Designing a nanobody against a cellobiose-specific PTS IIA component

A phenylalanine stands out from one helix of this target, the cellobiose-specific IIA component of a Bacillota phosphotransferase (PTS) system. Around it lies a mostly helical surface of aliphatic, polar and charged side chains. All structures and binding changes described here are computed, and none has been checked by measurement.

Target sequence: MEGIELICFKMISHCGSAKSSFIESLEESRNGHFDKAQHLIRSGNDELTRGHKYHAELLTQEANNNLDAISLLLIHAEDQLMNTETVKIMAEEFLENYKMKSCSEVETV

Starting nanobody: EVQLVESGGGLVQAGGSLRLSCVASGITVETNLLAWYRQPPGNERDWVATIFRDLTGYADSVKGRFTVSRDNAKNTLYLQMNSLEPEDTATYYCWDNANNIWGQGTLVTVSS

Predicted structure:
Amino acid sequence: MEGIELICFKMISHCGSAKSSFIESLEESRNGHFDKAQHLIRSGNDELTRGHKYHAELLTQEANNNLDAISLLLIHAEDQLMNTETVKIMAEEFLENYKMKSCSEVETV
Amino acid sequence: EVQLVESGGGLVQAGGSLRLSCVASGITVETNLLAWYRQPPGNERDWVATIFRDLTGYADSVKGRFTVSRDNAKNTLYLQMNSLEPEDTATYYCWDNANNIWGQGTLVTVSS
Repeated sequence: MEGIELICFKMISHCGSAKSSFIESLEESRNGHFDKAQHLIRSGNDELTRGHKYHAELLTQEANNNLDAISLLLIHAEDQLMNTETVKIMAEEFLENYKMKSCSEVETV
Repeated sequence: EVQLVESGGGLVQAGGSLRLSCVASGITVETNLLAWYRQPPGNERDWVATIFRDLTGYADSVKGRFTVSRDNAKNTLYLQMNSLEPEDTATYYCWDNANNIWGQGTLVTVSS
């Protein structure tokens, strides 16, 4: 395995790590561990940035006409990047939602 | 449901070899994109190797020393680790991309 497949594997791998961090942050948010959840979101963002770096390499290969054919692996790498961006947005929104819910429950006591 | 169970970790001297196993259930190793990662103590999880059908890929730090493979009949993913270095000390995880499922990990300690 060389070239395009390796770039795809690296994209998928960094996105997988990022997504796992974002999903873990959802669990920490639900449990009221907001500082830990925020740290996990930052960690996931660092991994997602690495995924985007390899996506930029794919765009360079396409611009240089070095992408001969579209494969399922290539399509999968692209969809993992978008899927992970979506999970990031959800993790950020749910963190804020759980913070607000925690504050509301204190007020009703 | 979907489970991944790693085994084969342990203490080994530098220059030694280990083979890790990841037994899968609820998925098939034959068709899924599967990977090995490692998490060194106090550090983030790093990609090690990926297998997808007939394709394999390796991180630069392990290329030539580690080999990923599978046994479809046993539904098991393997990582053969040769020429181990102290820097290879980590908890090793297998990962199924389709379900975003991780095993619980197996600890590898390489002493100098």

Residues are numbered sequentially along each chain, not by an antibody scheme. Mutations are always in the nanobody, and each variant is built on and compared with the incumbent, the best design so far.

In CDR2, F52 rests against target F9 and L73, while G57 and Y58 only graze target F9 and L6, respectively. Should F52V/G57S/Y58F be avoided? Yes, predicted binding drops sharply, and no reliable complex emerges. Valine may be too short to replace the ring, or serine may crowd the space left by glycine, but the effects cannot be separated.

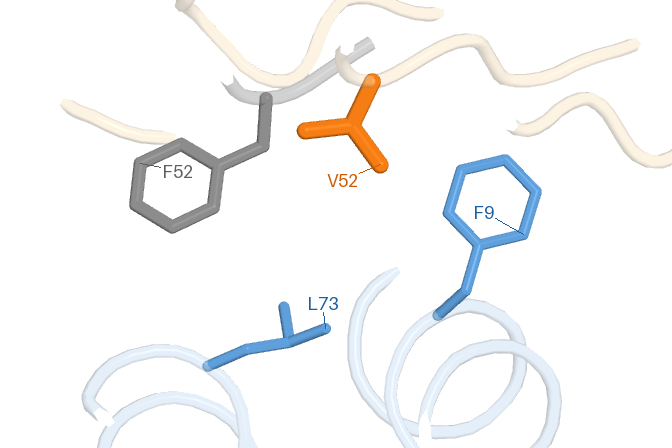
F52V beside target F9 and L73, with the old side chain in gray, the new one in orange and target residues in blue. These views use one predicted model apiece and draw its polar contacts as dashes; a bond that most other predictions lack is treated as absent in the text.

L55, also in CDR2, lies against target E5 and F9. What happens to binding in the L55R variant? It likely goes up. Arginine keeps both contacts and adds a salt bridge to E5, although framework W47 loses its hydrogen bond to target S13. A long hydrocarbon stem with a positive tip seems to suit a spot where a ring adjoins an acid. This variant becomes the incumbent.

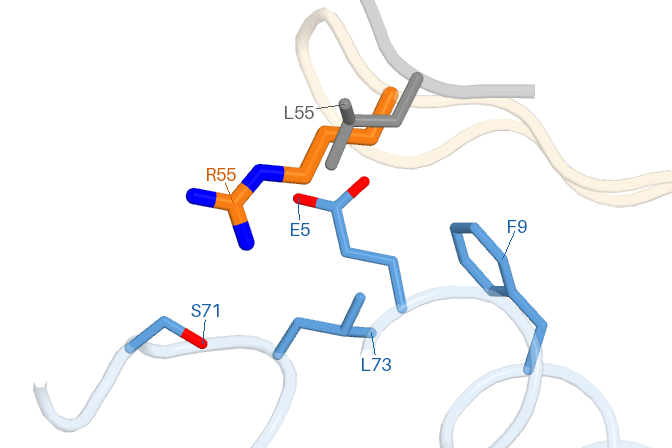
L55R with target E5, F9, S71 and L73.

L33 in CDR1 touches target I12. In CDR2, T50 sits against target F9 and T56 skims it. What's the predicted effect of L33W/T50R/T56S? Negative. The loss is large, and the model finds no convincing pose. Tryptophan and arginine both add considerable bulk, so crowding is a plausible cause.

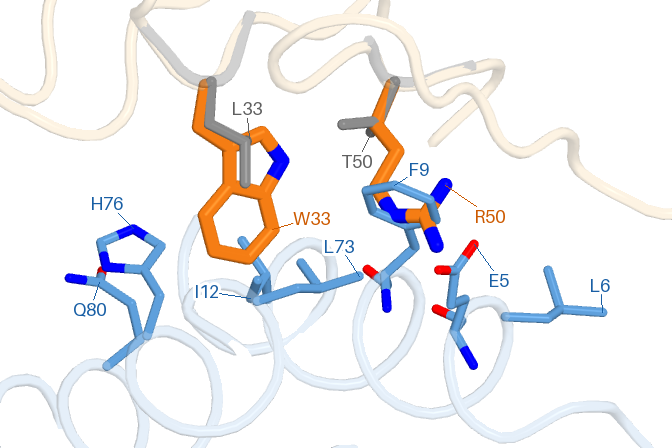
L33W/T50R laid onto the earlier pose, with target E5, L6, F9, I12, L73, H76 and Q80.

R53 and Y58 barely reach target L72 and L6, respectively, while N97 in CDR3 hydrogen-bonds to target H76 and Q80. Can I order R53L/Y58H/N97E without worrying about losing binding? Yes, binding is predicted to improve. E97 keeps the bond to H76 and lies against both H76 and Q80, while L53 and H58 remain marginal. Nearby, N100 trades target K19 for I23, and W95 leaves target I12. Glutamate's reach and charge may suit the histidine, though the credit cannot be assigned to one mutation. All three are carried forward.

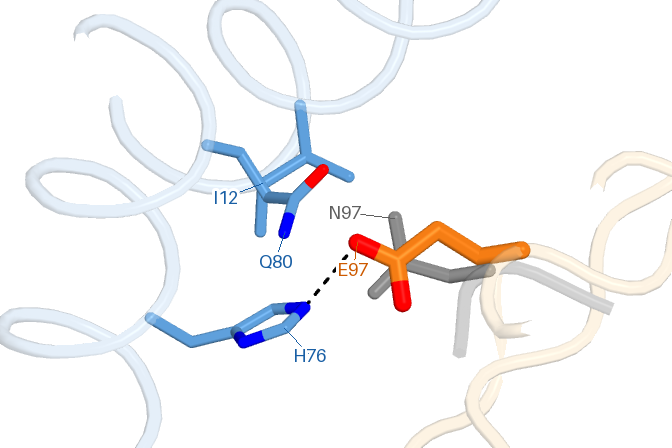
N97E with target I12, H76 and Q80.

R55 now touches target L73 as well as E5 and F9. G57 grazes F9, and N100 in CDR3 hydrogen-bonds to target S20 and touches I23. Should R55K/G57A/N100H be avoided? Yes, modelled binding falls steeply. Lysine keeps the E5 salt bridge but misses L73, alanine meets F9, and histidine exchanges S20 and I23 for target G16 and K19. Framework D60 also loses a salt bridge to target K10. Keeping a positive charge at 55 apparently cannot offset these changes.

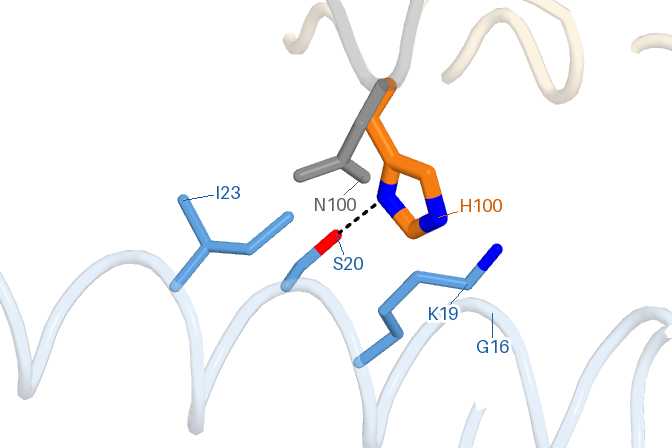
N100H with target G16, K19, S20 and I23.

R55 pairs with target E5 and lies across F9 and L73. What happens to binding in the R55L variant, which restores the original residue? It likely goes down a long way. Leucine touches only E5, with no salt bridge, and the link from D60 to target K10 disappears too. Framework Y37 and W47 gain hydrogen bonds to target S13, which appear not to compensate. This lone reversal supports arginine's value in the newer background.

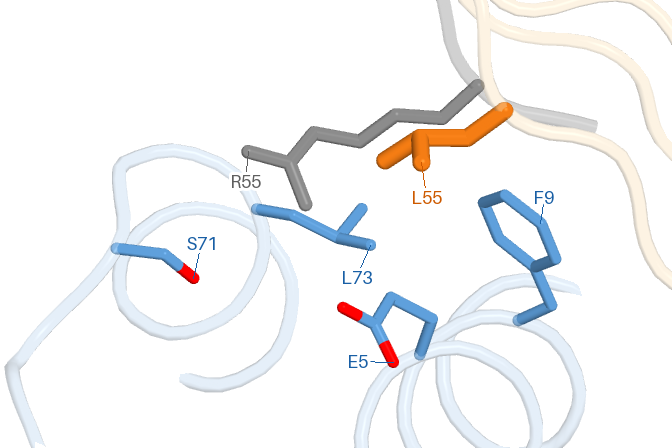
R55L with target E5, F9, S71 and L73.

Besides R55 at target E5, F9 and L73, consider A98, a CDR3 residue with no lasting contact, and N100 at target S20 and I23. What's the predicted effect of R55I/A98R/N100P? Negative, and strongly so. Isoleucine retains only F9, R98 finds no steady partner, and proline bonds to S20 through its backbone. Framework W102 loses its own bond to S20, although other hydrogen bonds appear. Giving up the E5 salt bridge probably contributes.

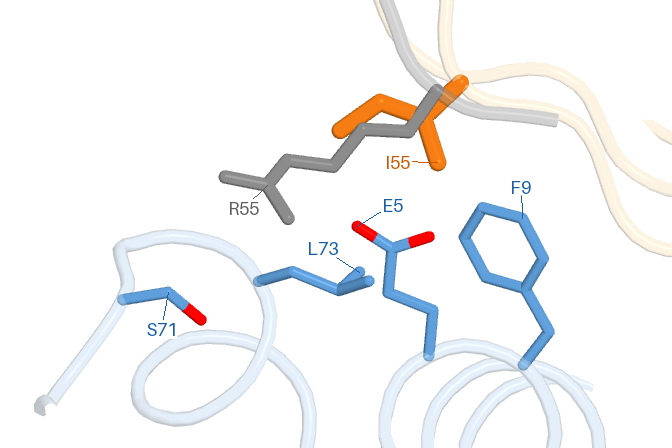
R55I with target E5, F9, S71 and L73.

E97 hydrogen-bonds to target H76 and leans on Q80. Can I order E97A without worrying about losing binding? No, binding likely drops a great deal. Alanine leaves H76, making just a backbone hydrogen bond to Q80. N100 also lets go of target S20 and I23, and R55 of L73. Since nothing else is mutated, the glutamate seems to matter, perhaps both as a partner for H76 and as a brace for the pose.

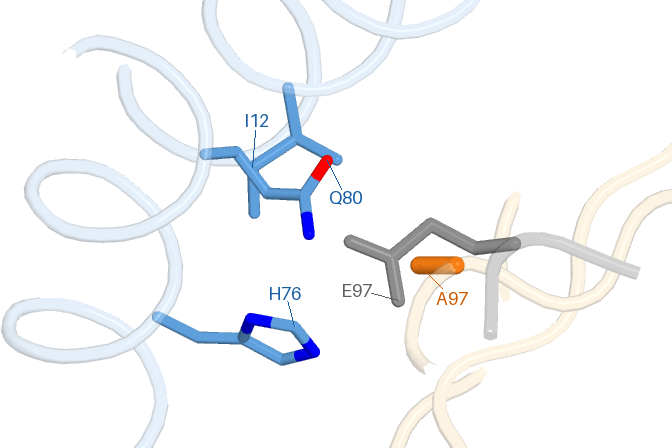
E97A with target I12, H76 and Q80.

L33 contacts target I12, L53 brushes L72, and E97 engages H76 and Q80. Should L33T/L53M/E97D be avoided? Yes, predicted binding drops. Yet the new contacts look reasonable: T33 and D97 both hydrogen-bond to H76, and M53 settles against L72. The cost may lie in T33 leaving I12, or in the shorter acid repositioning CDR3, where N100 loses its bond to target S20.

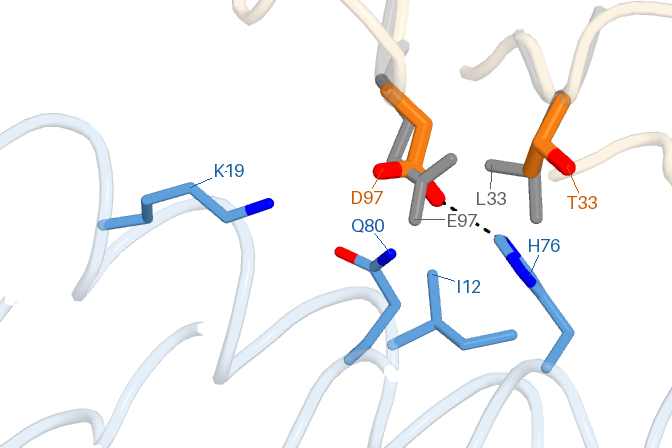
E97D/L33T with target I12, K19, H76 and Q80.

T50 rests on target F9, T56 grazes it, and W95 in CDR3 covers target G16. What happens to binding in the T50Y/T56L/W95Q variant? It likely goes down severely, with no dependable pose to inspect. Glycine leaves a flat patch on a helix that tryptophan can cover, so glutamine may be a poor substitute. Tyrosine could also crowd F9.

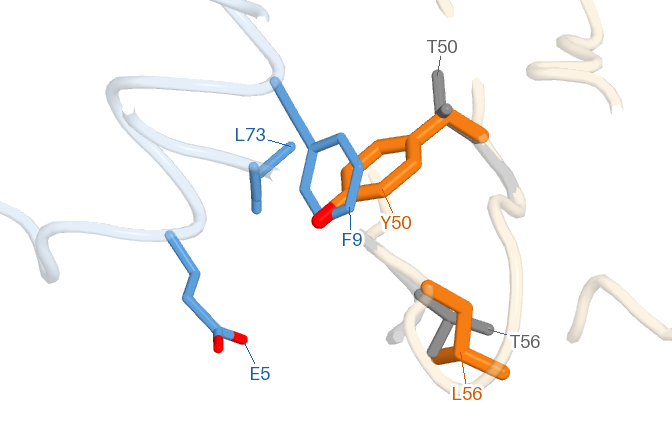
T50Y/T56L laid onto the earlier pose, with target E5, F9 and L73.

T50 touches target F9, L53 is just within reach of L72, and R55 forms its salt bridge with E5. What's the predicted effect of T50I/L53F/R55E? Negative. The fall is steep and the placement of the nanobody uncertain. Putting an acid opposite E5 would turn attraction into repulsion, a likely cause, though the other mutations may add to it.

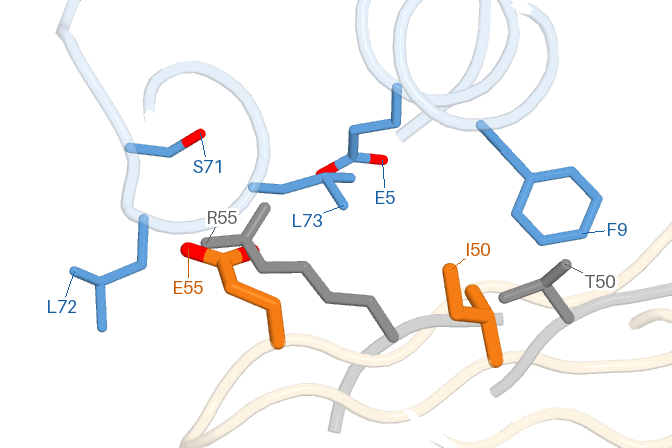
R55E/T50I with target E5, F9, S71, L72 and L73.

L33 sits on target I12, T56 at the edge of F9, and E97 against H76 and Q80. Can I order L33F/T56Y/E97S without worrying about losing binding? No, a large drop is predicted, and no credible complex forms. Serine lacks glutamate's length and charge, so it may fail as alanine does, while the added rings may be hard to accommodate.

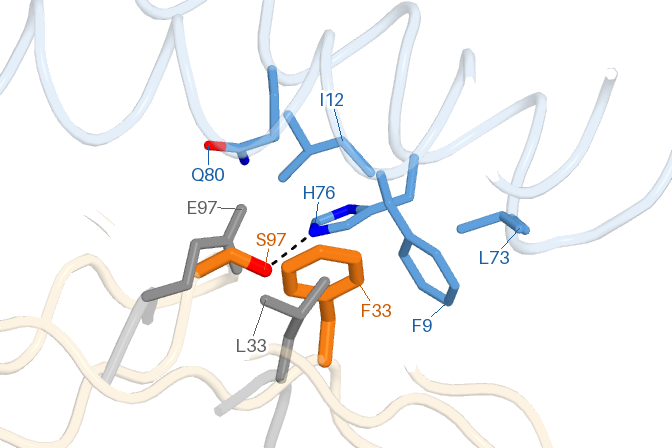
E97S/L33F with target F9, I12, L73, H76 and Q80.

T50 and T56 border target F9, the latter loosely, and N100 holds target S20 and I23. Should T50F/T56Y/N100T be avoided? Yes, computed binding declines. F50 spreads over target E5, F9 and L73, but Y56 hardly touches E5, and T100 only skims G16 and S20. The pose shifts, taking framework Y37 and W47 off target S13. Extra packing around F9 seems to come at the expense of the framework's fit.

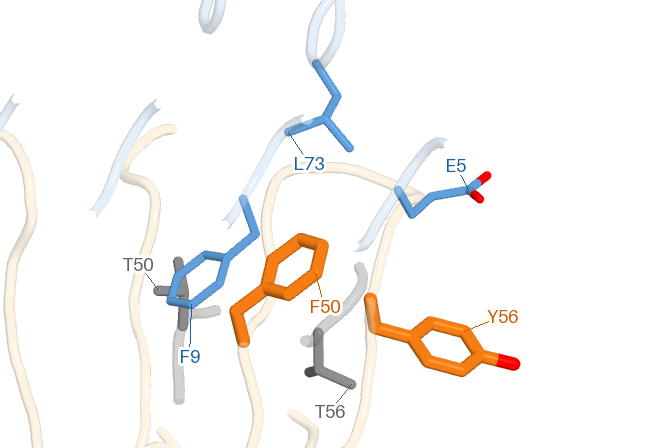
T50F/T56Y with target E5, F9 and L73.

In the incumbent, F52 lies against target L72 and L73, its CDR2 neighbor D54 has no stable contact, and N100 meets target S20 and I23. What happens to binding in the F52Y/D54G/N100D variant? It likely goes up. Y52 spans target F9, L73 and H76, and L53 closes onto L72. D100 keeps the S20 hydrogen bond while fitting against S20 and I23. G54 stays out of contact but may ease the loop's turn. Preserving side-chain shapes while refining their fit may explain the gain, though no mutation is isolated. This is the new incumbent.

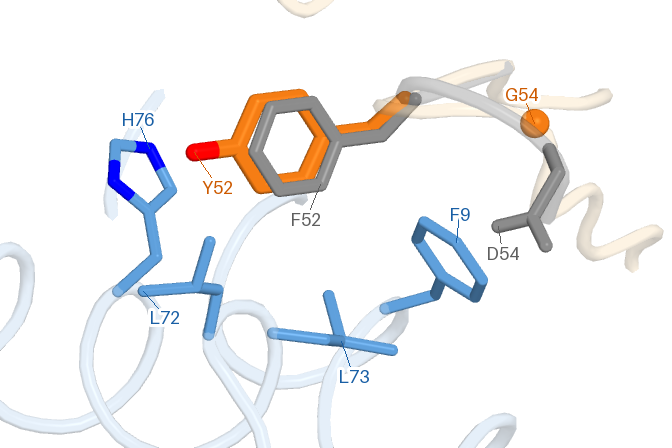
F52Y/D54G with target F9, L72, L73 and H76.

T56 skirts target F9, W95 covers G16, and E97 bonds to H76 beside Q80. What's the predicted effect of T56E/W95Y/E97I? Negative, by a wide margin, and without a trustworthy pose. Isoleucine's side chain cannot hydrogen-bond to H76, and tyrosine offers less surface than tryptophan. Either could be responsible, as could the new charge at 56.

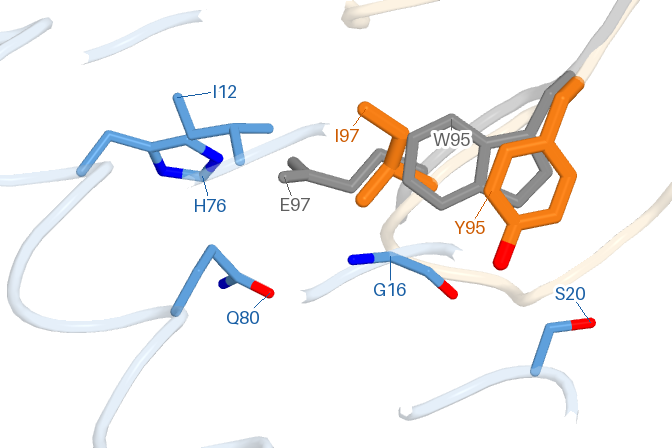
E97I/W95Y laid onto the earlier pose, with target I12, G16, S20, H76 and Q80.

D100 hydrogen-bonds to target S20 and nestles against I23. Can I order D100F without worrying about losing binding? No, binding likely drops substantially. The ring touches target K19 and I23 but gives up the hydrogen bond, and W102 no longer rests on S20. This single change suggests that a compact polar partner for the serine is worth more than hydrophobic surface.

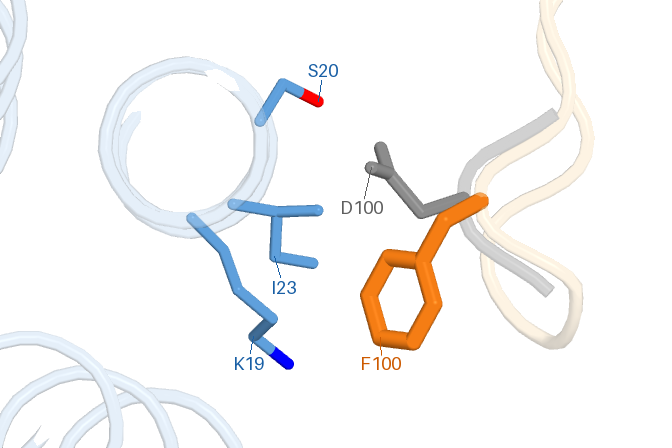
D100F with target K19, S20 and I23.

L33 meets target I12, T50 meets F9, and D100 bonds to S20 beside I23. Should L33E/T50S/D100L be avoided? Yes, predicted binding plunges, and the pose is unresolved. Each mutation could spoil a match: glutamate brings charge to an isoleucine, serine removes a methyl group near F9, and leucine has no polar group to offer S20.

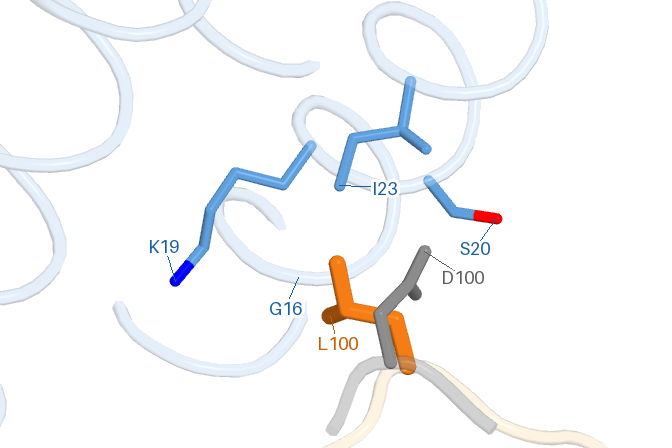
D100L with target G16, K19, S20 and I23.

T50 touches target F9, R55 spans E5, F9 and L73, and D100 sits at S20 and I23. What happens to binding in the T50I/R55H/D100H variant? It likely goes down markedly. I50 adds target S13, H55 keeps arginine's neighbors, and H100 touches target G16, K19, S20 and I23 while bonding to the S20 backbone. Such broad contact does not explain the loss. However, the E5 salt bridge becomes a plain hydrogen bond and L53 withdraws from target L72, and both may count against it.

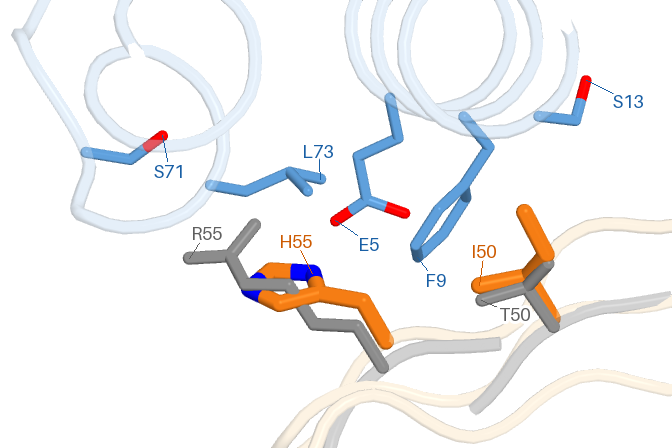
R55H/T50I with target E5, F9, S13, S71 and L73.

The best design overall carries F52Y/R53L/D54G/L55R/Y58H/N97E/N100D. It has a confidently modelled interface and is predicted to bind far better than the start.

Final nanobody: EVQLVESGGGLVQAGGSLRLSCVASGITVETNLLAWYRQPPGNERDWVATIYLGRTGHADSVKGRFTVSRDNAKNTLYLQMNSLEPEDTATYYCWDEANDIWGQGTLVTVSS

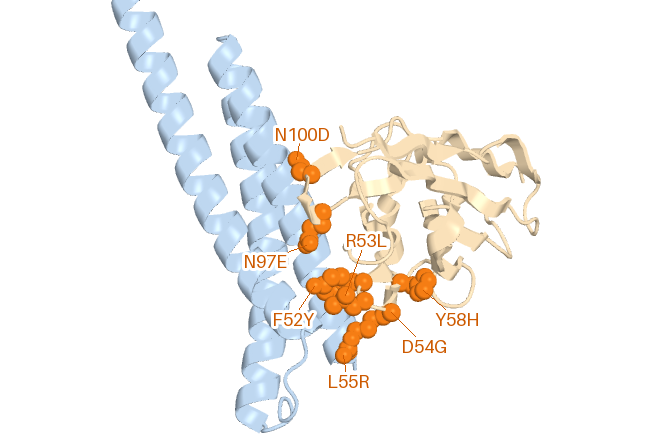
The final complex, with the target in pale blue, the nanobody in pale orange and side chains that differ from the start as orange spheres.

For this target, the predictions favor surrounding F9 with nanobody W47, a modest side chain such as T50, an aromatic ring at 52 and arginine at 55, which also pairs with target E5. In CDR3, they favor glutamate at 97 for target H76 and Q80, and a small hydrogen-bonding residue such as aspartate at 100 for S20. Single mutations support the choices at 55, 97 and 100, whereas the rest are less certain. The best model also keeps nanobody L33 on target I12, W95 over G16, Y37 at S13, W102 at S20 and D60 paired with K10, while tolerating like charges between nanobody E44 and target E47, and between D60 and target E2.

The predictions argue against losing or reversing the charge at 55, shortening 97 or putting a large hydrophobic group at 100. Extra bulk at 33 or 50 also looks risky, though it appears only alongside other mutations.